# Heavy-chain mutations in an antibody Fv against a RelE/ParE family toxin

Target, a type II toxin-antitoxin system RelE/ParE family toxin from Haliscomenobacter sp. (possibly one domain of it): MVNMFKVIFGKKARQDLQEISSYHRKTASPQVAKKVLKGIVDSAKKLQTFPHRKPILPGTEDRSSPVRYTKKWSFKILFSIFEDKKQVEILRIKHDKELPEKTIESVK

Starting Fv, heavy (VH) and light (VL) chains: VH: QVQLVESGGGVVQPGRSLRLSCAASGFLFMLYAMHWIRQSPGKGLEWVAIIDPFNGETYYADSVKGRFTISRDNSKNTLYLQMNSLRAEDTAVYYCAKDDSGVIRGPTGMDVWGQGTTVTVSS VL: DIQMTQSPSTLSTSVGDRVTITCRASQSVSNSLAWYQQKPGKAPKLLIYKASSLESGVPSRFSGSGSGTEFTLTISSLQPDDFATYYCQQLYSGATFGQGTKLEIK

The two are predicted to dock like this:
Amino acid sequence: MVNMFKVIFGKKARQDLQEISSYHRKTASPQVAKKVLKGIVDSAKKLQTFPHRKPILPGTEDRSSPVRYTKKWSFKILFSIFEDKKQVEILRIKHDKELPEKTIESVK
Amino acid sequence: QVQLVESGGGVVQPGRSLRLSCAASGFLFMLYAMHWIRQSPGKGLEWVAIIDPFNGETYYADSVKGRFTISRDNSKNTLYLQMNSLRAEDTAVYYCAKDDSGVIRGPTGMDVWGQGTTVTVSS
Amino acid sequence: DIQMTQSPSTLSTSVGDRVTITCRASQSVSNSLAWYQQKPGKAPKLLIYKASSLESGVPSRFSGSGSGTEFTLTISSLQPDDFATYYCQQLYSGATFGQGTKLEIK
């Protein structure tokens, strides 16, 4: 009934998740790191449906595939929609307090 | 250090079943497609199956369809292969391997392999 | 399943030689092809991905070329460590391997 997009994690997004995991294992516990990763991944998987409802990242509006984002806790999950492939590609996972120009640069 | 360790191999009679396990560590297992590959004595490598990290999509070699089932438990960082109706030609060393892509049909290769577990099917 | 055929099956050669191994697919696999090296008692090691991209840590004497149905692995100047069995693998639909090419010392 609803068109489903295949959610994939790009190489840089997988690297971002590895860094987030390492940080939380070091500063809290392996159990906390697992919960943080599962929360981010589950939030990204929801983009299987209605990914276009998510806001466009300012400064990327003019691209052929604008960068959009959704939030989980203090993280922005950055992604693009590829209609011809029925895919959502997760590009980066960045902390909320990162400067906006660094966020735009991270997805170039 | 990325590591894959297979277990569950052994000697069984034709028609019986075995379940193989692959324990993963050193990477975020839930983000990667995973494979089973086998290699029989004096023969080459034979791809067996792949499983998607998210959608649970699976794809099998024709030689094992209907008999083998690949599965994963992301909470335990473990990949499985359920092998039913085993035949003599299933005798092989079985490897698990990590795909470096987040999709079943990515153009990347298998960048990390386990050391293998031996399955022998004989009367 | 997509069939992958390697040639030759065995190659006797000497240190310093240029070695070429060919892999043919039964249908187009675009550039979704990998090459592996395997030594006795060891798991395969990835050499080349996407037909021509060199995996990190692999010596530059290894190169890959081709697309579609015909692919080549080249070793520009064979070293003693290169005597092994080599496999191609398509990753377009499933992940079918070629039958292997054993590279032996002459």

The site on the toxin combines a strand segment, Lys6 to Phe9, with helical residues including Arg14, Leu17, Gln18, Leu37, Val41 and Lys45. It offers a hydrophobic patch along with several positive charges. Numbering is sequential along each chain and follows no antibody scheme.

The starting Fv meets this site with its heavy chain. In CDR-H1, Leu28, Met30 and Leu31 cover the toxin's hydrophobic residues, while Tyr32 lies against its Arg14. In CDR-H2, Phe54 adds nonpolar contact, and Asp52 and Glu57 form salt bridges with toxin Lys6. In CDR-H3, Asp100 has a backbone hydrogen bond with toxin Arg14, and Val103 rests on toxin Ile8.

Every statement about binding comes from scoring the interface of a predicted structure, so structures and outcomes alike are computed, not measured. Each trial is built on the best design so far and compared with it.

## Trial 1: glutamate for heavy Asp52, tyrosine for heavy Gly102

With glutamate in place of heavy Asp52 and tyrosine in place of heavy Gly102, the Fv is predicted to bind far more weakly. Asp52 pairs with toxin Lys6, and Gly102 only grazes toxin Ile8 and Arg14; the variant has no reliable placement on the toxin. Glutamate keeps the charge but reaches farther, and tyrosine adds a ring where there was no side chain. Either could disturb the fit, and neither is kept.

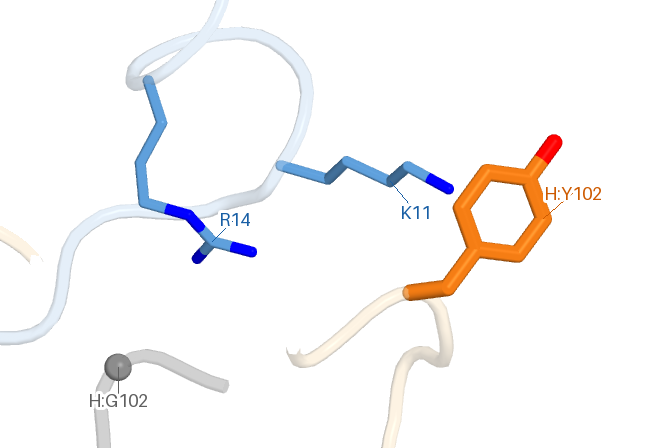
Tyrosine in place of heavy Gly102, laid onto the earlier design's pose near toxin Lys11 and Arg14, with the old side chain gray, the new one orange and toxin residues blue. Here and below, any dashes link polar atoms that lie close in one sampled model; the description keeps to bonds found in a majority of the models.

## Trial 2: alanine for heavy Gly26, asparagine for heavy Asp52

Alanine in place of heavy Gly26, together with asparagine in place of heavy Asp52, is expected to hurt badly. Gly26 has no lasting contact with the toxin, whereas Asp52 has the salt bridge to Lys6, which neutral asparagine cannot form. The model of the new complex is too uncertain to show contacts. Losing the charge is a plausible cause, but alanine could also strain the start of CDR-H1.

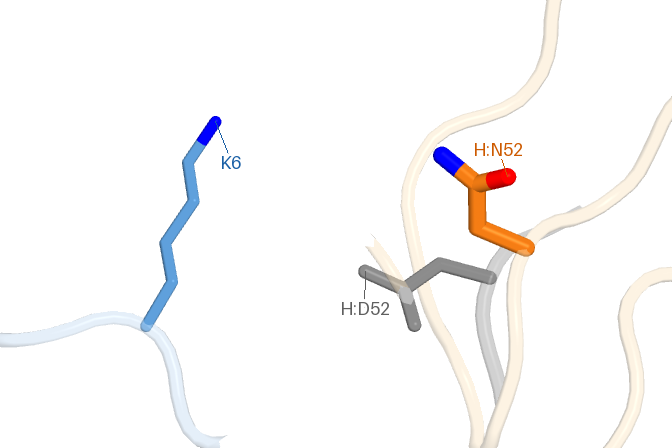
Asparagine in place of heavy Asp52, with toxin Lys6.

## Trial 3: arginine for heavy Gly26, aspartate for heavy Tyr32

Arginine in place of heavy Gly26 and aspartate in place of heavy Tyr32 make a variant that is far inferior by the score. Tyr32 lies against toxin Arg14, and although aspartate might seem a natural partner for arginine, no dependable binding arrangement emerges. The loss of the ring may matter, as may a large charged residue at the otherwise uninvolved position 26. The starting Fv remains the best design so far.

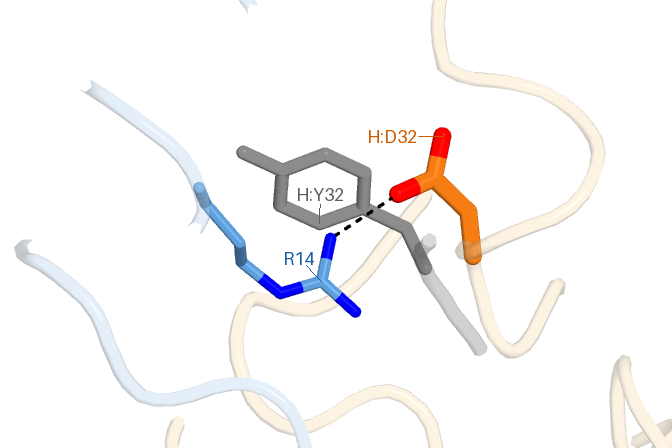
Aspartate in place of heavy Tyr32, with toxin Arg14.

## Trial 4: lysine for heavy Gly102

Lysine in place of heavy Gly102 is predicted to weaken binding greatly. The glycine's light touch on toxin Ile8 and Arg14 gives way to a complex that cannot be modelled with confidence. Lysine brings a like charge toward Arg14, but the variant with neutral tyrosine here also fares poorly. The shared explanation may be a lack of room, or a loop shape that needs glycine.

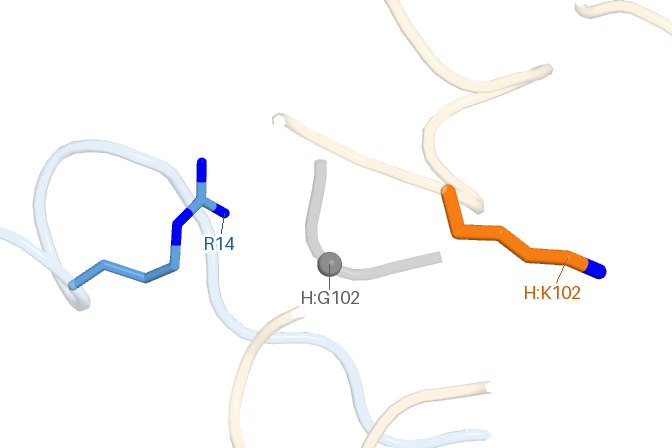
Lysine in place of heavy Gly102, laid onto the earlier design's pose beside toxin Arg14.

## Trial 5: aspartate for heavy Leu31

With aspartate in place of heavy Leu31, much weaker binding is expected. The leucine nestles among toxin Phe9, Arg14 and Leu17, and the variant has no trustworthy pose. Aspartate probably cannot fill this largely nonpolar space, and burying its charge would be costly even with an arginine nearby.

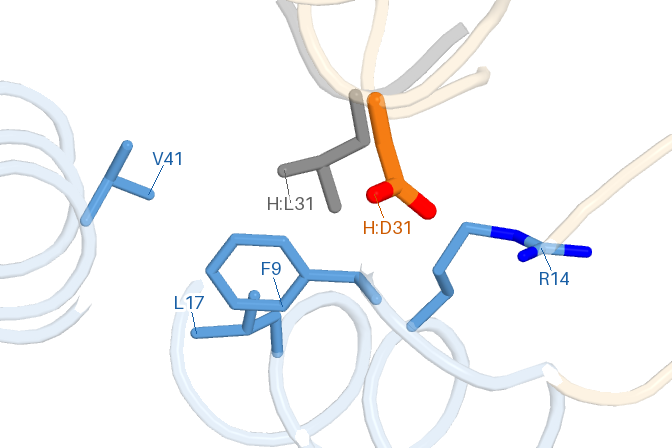
Aspartate in place of heavy Leu31, laid onto the earlier design's pose among toxin Phe9, Arg14, Leu17 and Val41.

## Trial 6: tryptophan for heavy Tyr32, isoleucine for heavy Val103

Tryptophan in place of heavy Tyr32, combined with isoleucine in place of heavy Val103, is far inferior by the score. The original residues rest on toxin Arg14 and Ile8 respectively; where their replacements sit is uncertain. Both mutations keep the general chemistry and add bulk, which suggests crowding at one position or both.

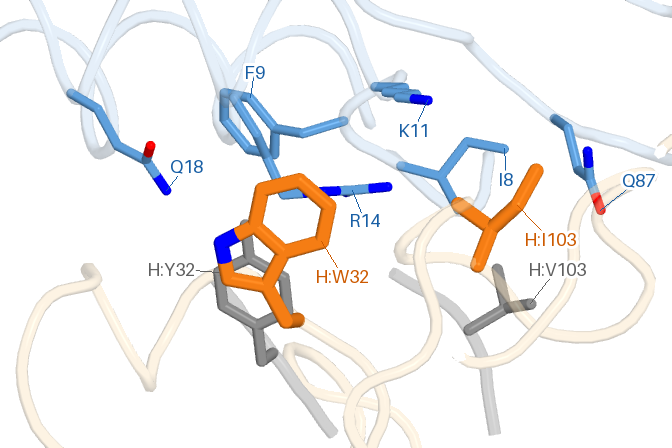
Tryptophan in place of heavy Tyr32 and isoleucine in place of heavy Val103, with toxin residues including Ile8, Phe9 and Arg14.

## Trial 7: isoleucine for heavy Phe27, aspartate for heavy Glu57

Isoleucine in place of heavy Phe27 and aspartate in place of heavy Glu57 are together expected to hurt. Phe27 just brushes toxin Gln18, while Glu57 forms a salt bridge with Lys6, and the variant is not placed reliably. The shorter acid may struggle to reach the lysine, or CDR-H1 may need the phenylalanine for its own shape. Both mutations are dropped.

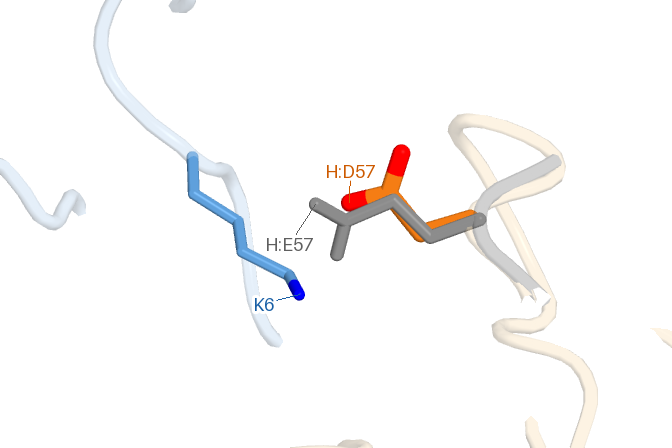
Aspartate in place of heavy Glu57, with toxin Lys6.

## Trial 8: phenylalanine for heavy Tyr32

Given phenylalanine in place of heavy Tyr32, the Fv is predicted to bind much more weakly. Only a hydroxyl is removed, yet the pose that puts this ring against toxin Arg14 is no longer secure. The old contact does not explain so large an effect, but it appears that an aromatic ring alone is not enough here.

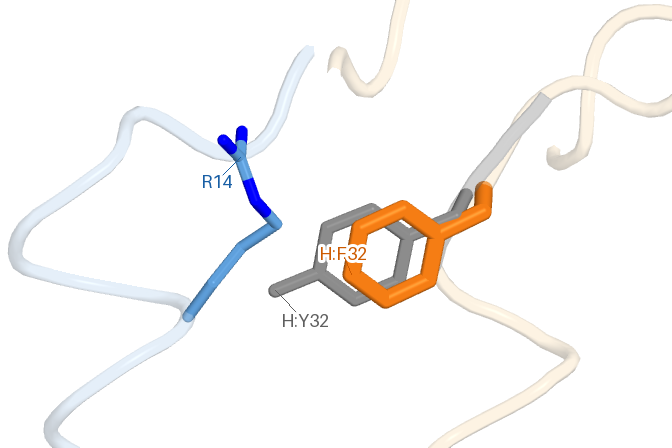
Phenylalanine in place of heavy Tyr32, with toxin Arg14.

## Trial 9: methionine for heavy Leu28

Methionine in place of heavy Leu28 is expected to do substantial harm. Leucine fits against toxin Leu17, Gln18 and Leu37, while the methionine variant finds no convincing position on the toxin. Both side chains are hydrophobic and similar in size, so this helical surface may depend on leucine's branched shape.

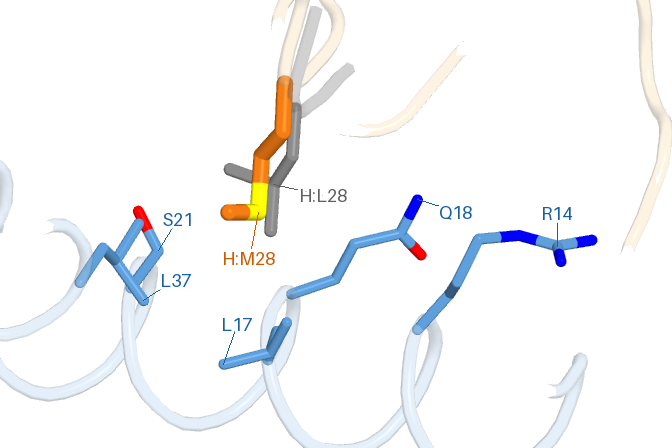
Methionine in place of heavy Leu28, with toxin Arg14, Leu17, Gln18, Ser21 and Leu37.

## Trial 10: tyrosine for heavy Leu28, glutamate for heavy Tyr32

The variant with tyrosine in place of heavy Leu28 and glutamate in place of heavy Tyr32 is predicted to bind far more weakly. It replaces both the leucine against toxin Leu17, Gln18 and Leu37 and the ring against Arg14, and its docking is unresolved. Tyrosine may be too large for the first spot, and an acid may be no substitute for the ring at the second. Their shares cannot be separated.

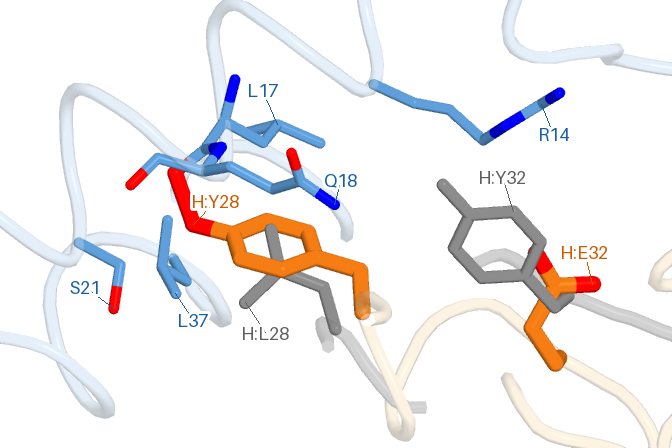
Tyrosine in place of heavy Leu28 and glutamate in place of heavy Tyr32, with toxin Arg14, Leu17, Gln18, Ser21 and Leu37.

## Trial 11: proline for heavy Leu28

Proline in place of heavy Leu28 is far inferior by the score. No clear interface replaces the leucine's contacts with toxin Leu17, Gln18 and Leu37. Proline has less reach and constrains the backbone, and the result again suggests that leucine's particular shape matters. The starting Fv is still the best design so far.

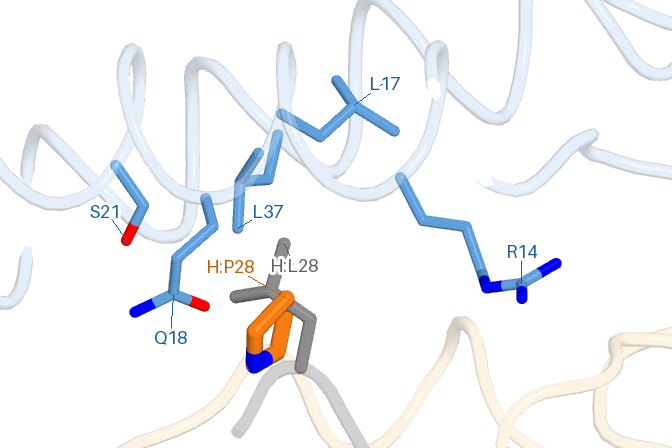
Proline in place of heavy Leu28, with toxin Arg14, Leu17, Gln18, Ser21 and Leu37.

## Trial 12: leucine for heavy Phe54, aspartate for heavy Ser101

With leucine in place of heavy Phe54 and aspartate in place of heavy Ser101, the Fv is predicted to bind more tightly. Phe54 touches toxin Phe9, Val41 and Lys45, while the smaller leucine keeps only Phe9. Ser101 hardly reaches toxin Arg14, whereas aspartate makes a salt bridge and a backbone hydrogen bond with it.

Elsewhere, heavy Asp100 loses its own backbone hydrogen bond with Arg14, and heavy Asn55 comes to rest against toxin Lys6. The smaller residue at 54 may let CDR-H2 settle differently, but this trial cannot assign the gain to either mutation. Both are carried forward.

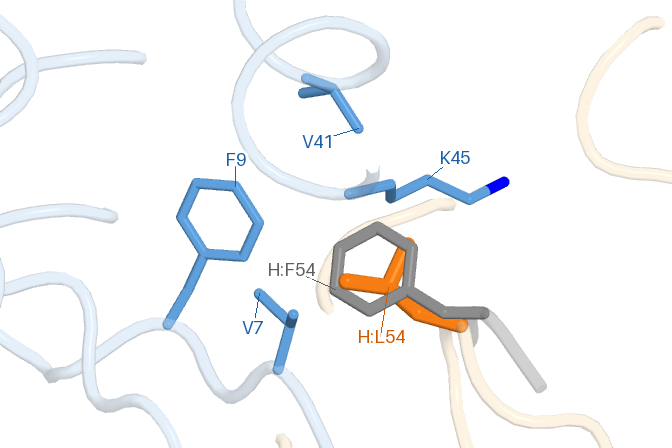
Leucine in place of heavy Phe54, with toxin Val7, Phe9, Val41 and Lys45.

## Trial 13: isoleucine for heavy Leu31

Isoleucine in place of heavy Leu31 is expected to hurt severely. Leucine sits among toxin Phe9, Arg14 and Leu17, but its isomer yields no dependable model of the complex. Isoleucine is just as nonpolar and branches closer to the backbone. Taken with the aspartate result, this suggests that the position needs the right shape as well as hydrophobicity.

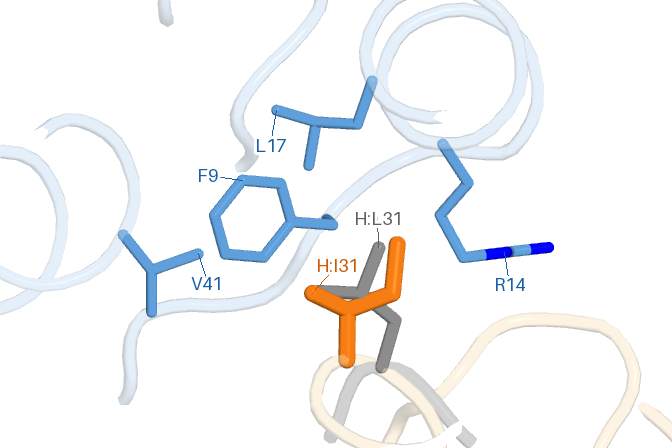
Isoleucine in place of heavy Leu31, with toxin Phe9, Arg14, Leu17 and Val41.

## Trial 14: aspartate for heavy Asn55

Aspartate in place of heavy Asn55 is expected to help. Asparagine merely lies against toxin Lys6, while aspartate, nearly the same shape, forms a salt bridge with it alongside heavy Asp52 and Glu57. Heavy Arg105 also comes into contact with that lysine. Adding a complementary charge without extra bulk is the likely benefit, and this variant becomes the best design so far.

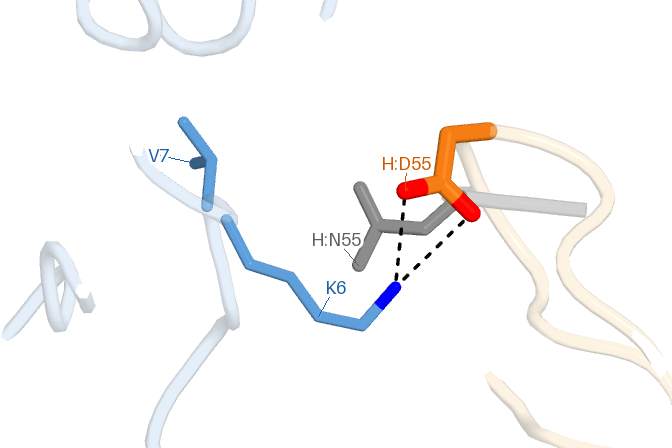
Aspartate in place of heavy Asn55, with toxin Lys6 and Val7.

## Trial 15: aspartate for heavy Tyr32

Aspartate in place of heavy Tyr32, this time on its own, is predicted to weaken binding sharply. The tyrosine's contact with toxin Arg14 is again exchanged for an uncertain pose. This mutation could therefore account for trial 3 without any effect from position 26. Since the phenylalanine, tryptophan and glutamate variants also fall short, the position seems to need tyrosine's size, ring and hydroxyl together.

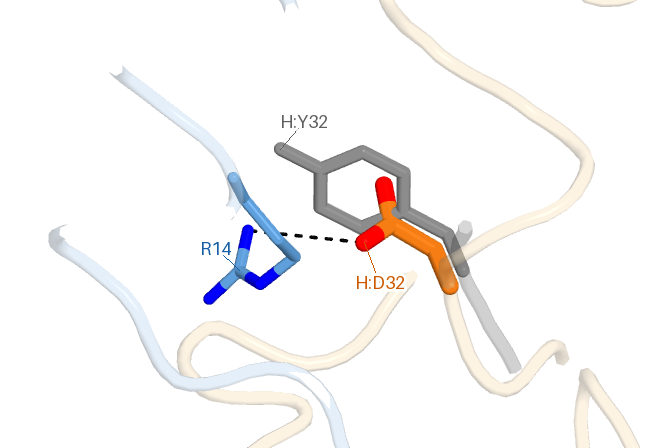
Aspartate in place of heavy Tyr32, beside toxin Arg14.

## Trial 16: threonine for heavy Val103, alanine for heavy Gly106

Threonine in place of heavy Val103, paired with alanine in place of heavy Gly106, is superior by the score. Threonine is close to valine in size and keeps the contact with toxin Ile8, while neither glycine nor alanine at 106 consistently meets the toxin. The contacts thus leave the gain unexplained. Alanine might steady CDR-H3, or threonine's hydroxyl might suit its surroundings. Both are retained.

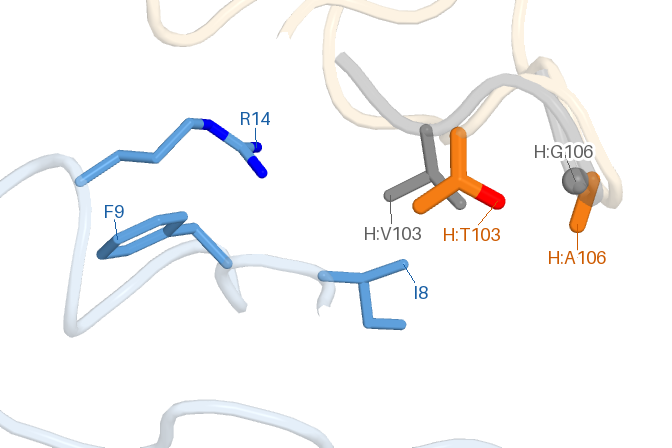
Threonine in place of heavy Val103 and alanine in place of heavy Gly106, with toxin Ile8, Phe9 and Arg14.

## Trial 17: phenylalanine for heavy Asp55

With phenylalanine in place of heavy Asp55, the Fv is predicted to bind more weakly. The salt bridge to toxin Lys6 disappears, and the ring lies against toxin Val7, Lys45 and Gln48 instead. That broader contact apparently does not repay the lost charge pairing, in line with aspartate's advantage over asparagine. Asp55 stays.

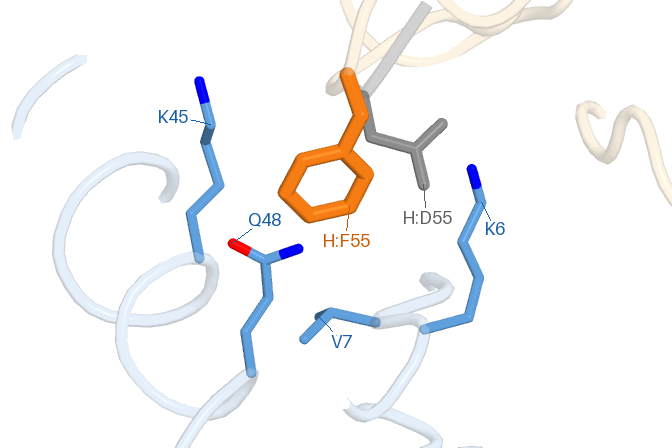
Phenylalanine in place of heavy Asp55, with toxin Lys6, Val7, Lys45 and Gln48.

## Trial 18: serine for heavy Asp101

Serine in place of heavy Asp101, restoring the starting residue, is predicted to tighten binding. By now the aspartate touches toxin Lys11 besides making its salt bridge and backbone hydrogen bond with Arg14; serine only skims Arg14. In exchange, heavy Asp100 regains its backbone hydrogen bond with Arg14, and heavy Leu28 extends its contact to toxin Ser21.

The salt bridge may have come at the expense of a better overall fit. This also hints that Leu54 supplied the gain in trial 12, although it is never tested alone and the background has since changed. Serine is kept.

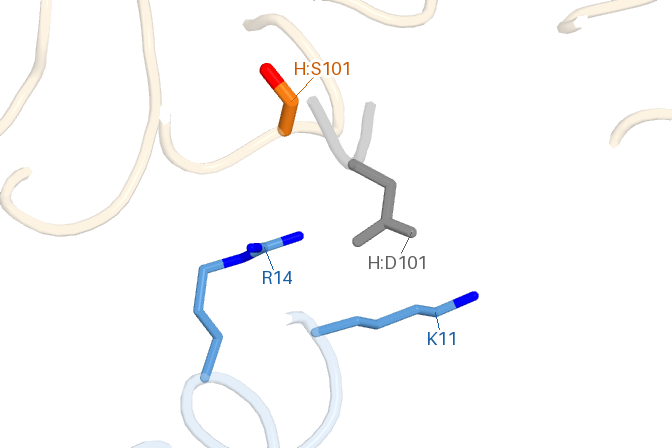
Serine in place of heavy Asp101, with toxin Lys11 and Arg14.

## The resulting design

The variant from trial 18 is the best overall: VH: QVQLVESGGGVVQPGRSLRLSCAASGFLFMLYAMHWIRQSPGKGLEWVAIIDPLDGETYYADSVKGRFTISRDNSKNTLYLQMNSLRAEDTAVYYCAKDDSGTIRAPTGMDVWGQGTTVTVSS VL: DIQMTQSPSTLSTSVGDRVTITCRASQSVSNSLAWYQQKPGKAPKLLIYKASSLESGVPSRFSGSGSGTEFTLTISSLQPDDFATYYCQQLYSGATFGQGTKLEIK

It differs from the start by heavy Leu54, Asp55, Thr103 and Ala106, and is predicted to bind far more tightly, with a confidently modelled interface. That interface also includes a backbone hydrogen bond between heavy framework Ser75 and toxin Lys34. Heavy Arg105 still touches toxin Lys6, which puts like charges close together; no trial tests whether relieving this would help.

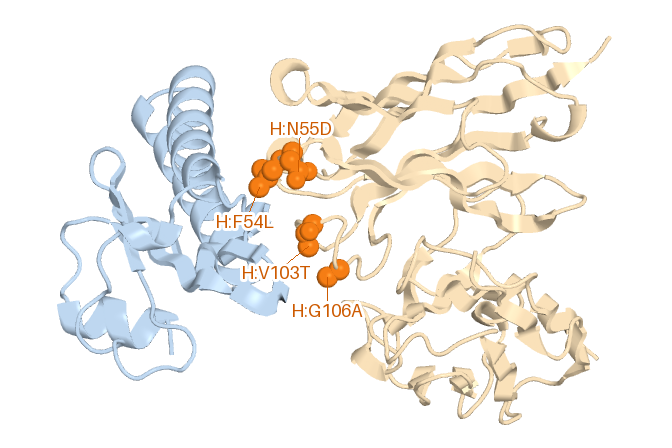
The whole final complex, with the toxin pale blue, the Fv pale orange and the side chains that differ from the start as orange spheres.

## What this target wants from a binder

The predictions favor closely fitted nonpolar side chains over the toxin's Phe9, Leu17, Leu37 and Val41. Heavy Leu28 and Leu31 are central, and even similar hydrophobic replacements are expected to hurt. Heavy Met30, which is never varied, and Leu54 complete this patch.

Around toxin Lys6, they favor acids: heavy Asp52, Asp55 and Glu57. The evidence is clearest at 55, where aspartate outscores both asparagine and phenylalanine; the other two are changed only in paired mutations.

At toxin Arg14, the preferred arrangement is heavy Tyr32 against the arginine, a backbone hydrogen bond from Asp100, and small neutral residues at 101 and 102. Beside toxin Ile8, heavy Thr103 is favored in combination with Ala106.

The predictions argue against reshaping the CDR-H1 leucines, replacing Tyr32, or putting a large side chain at heavy 102. They also caution against adding an acid simply because a positive charge is near: aspartate is expected to help at heavy 55 by Lys6, but to hurt at heavy 31, 32 and 101 by Arg14.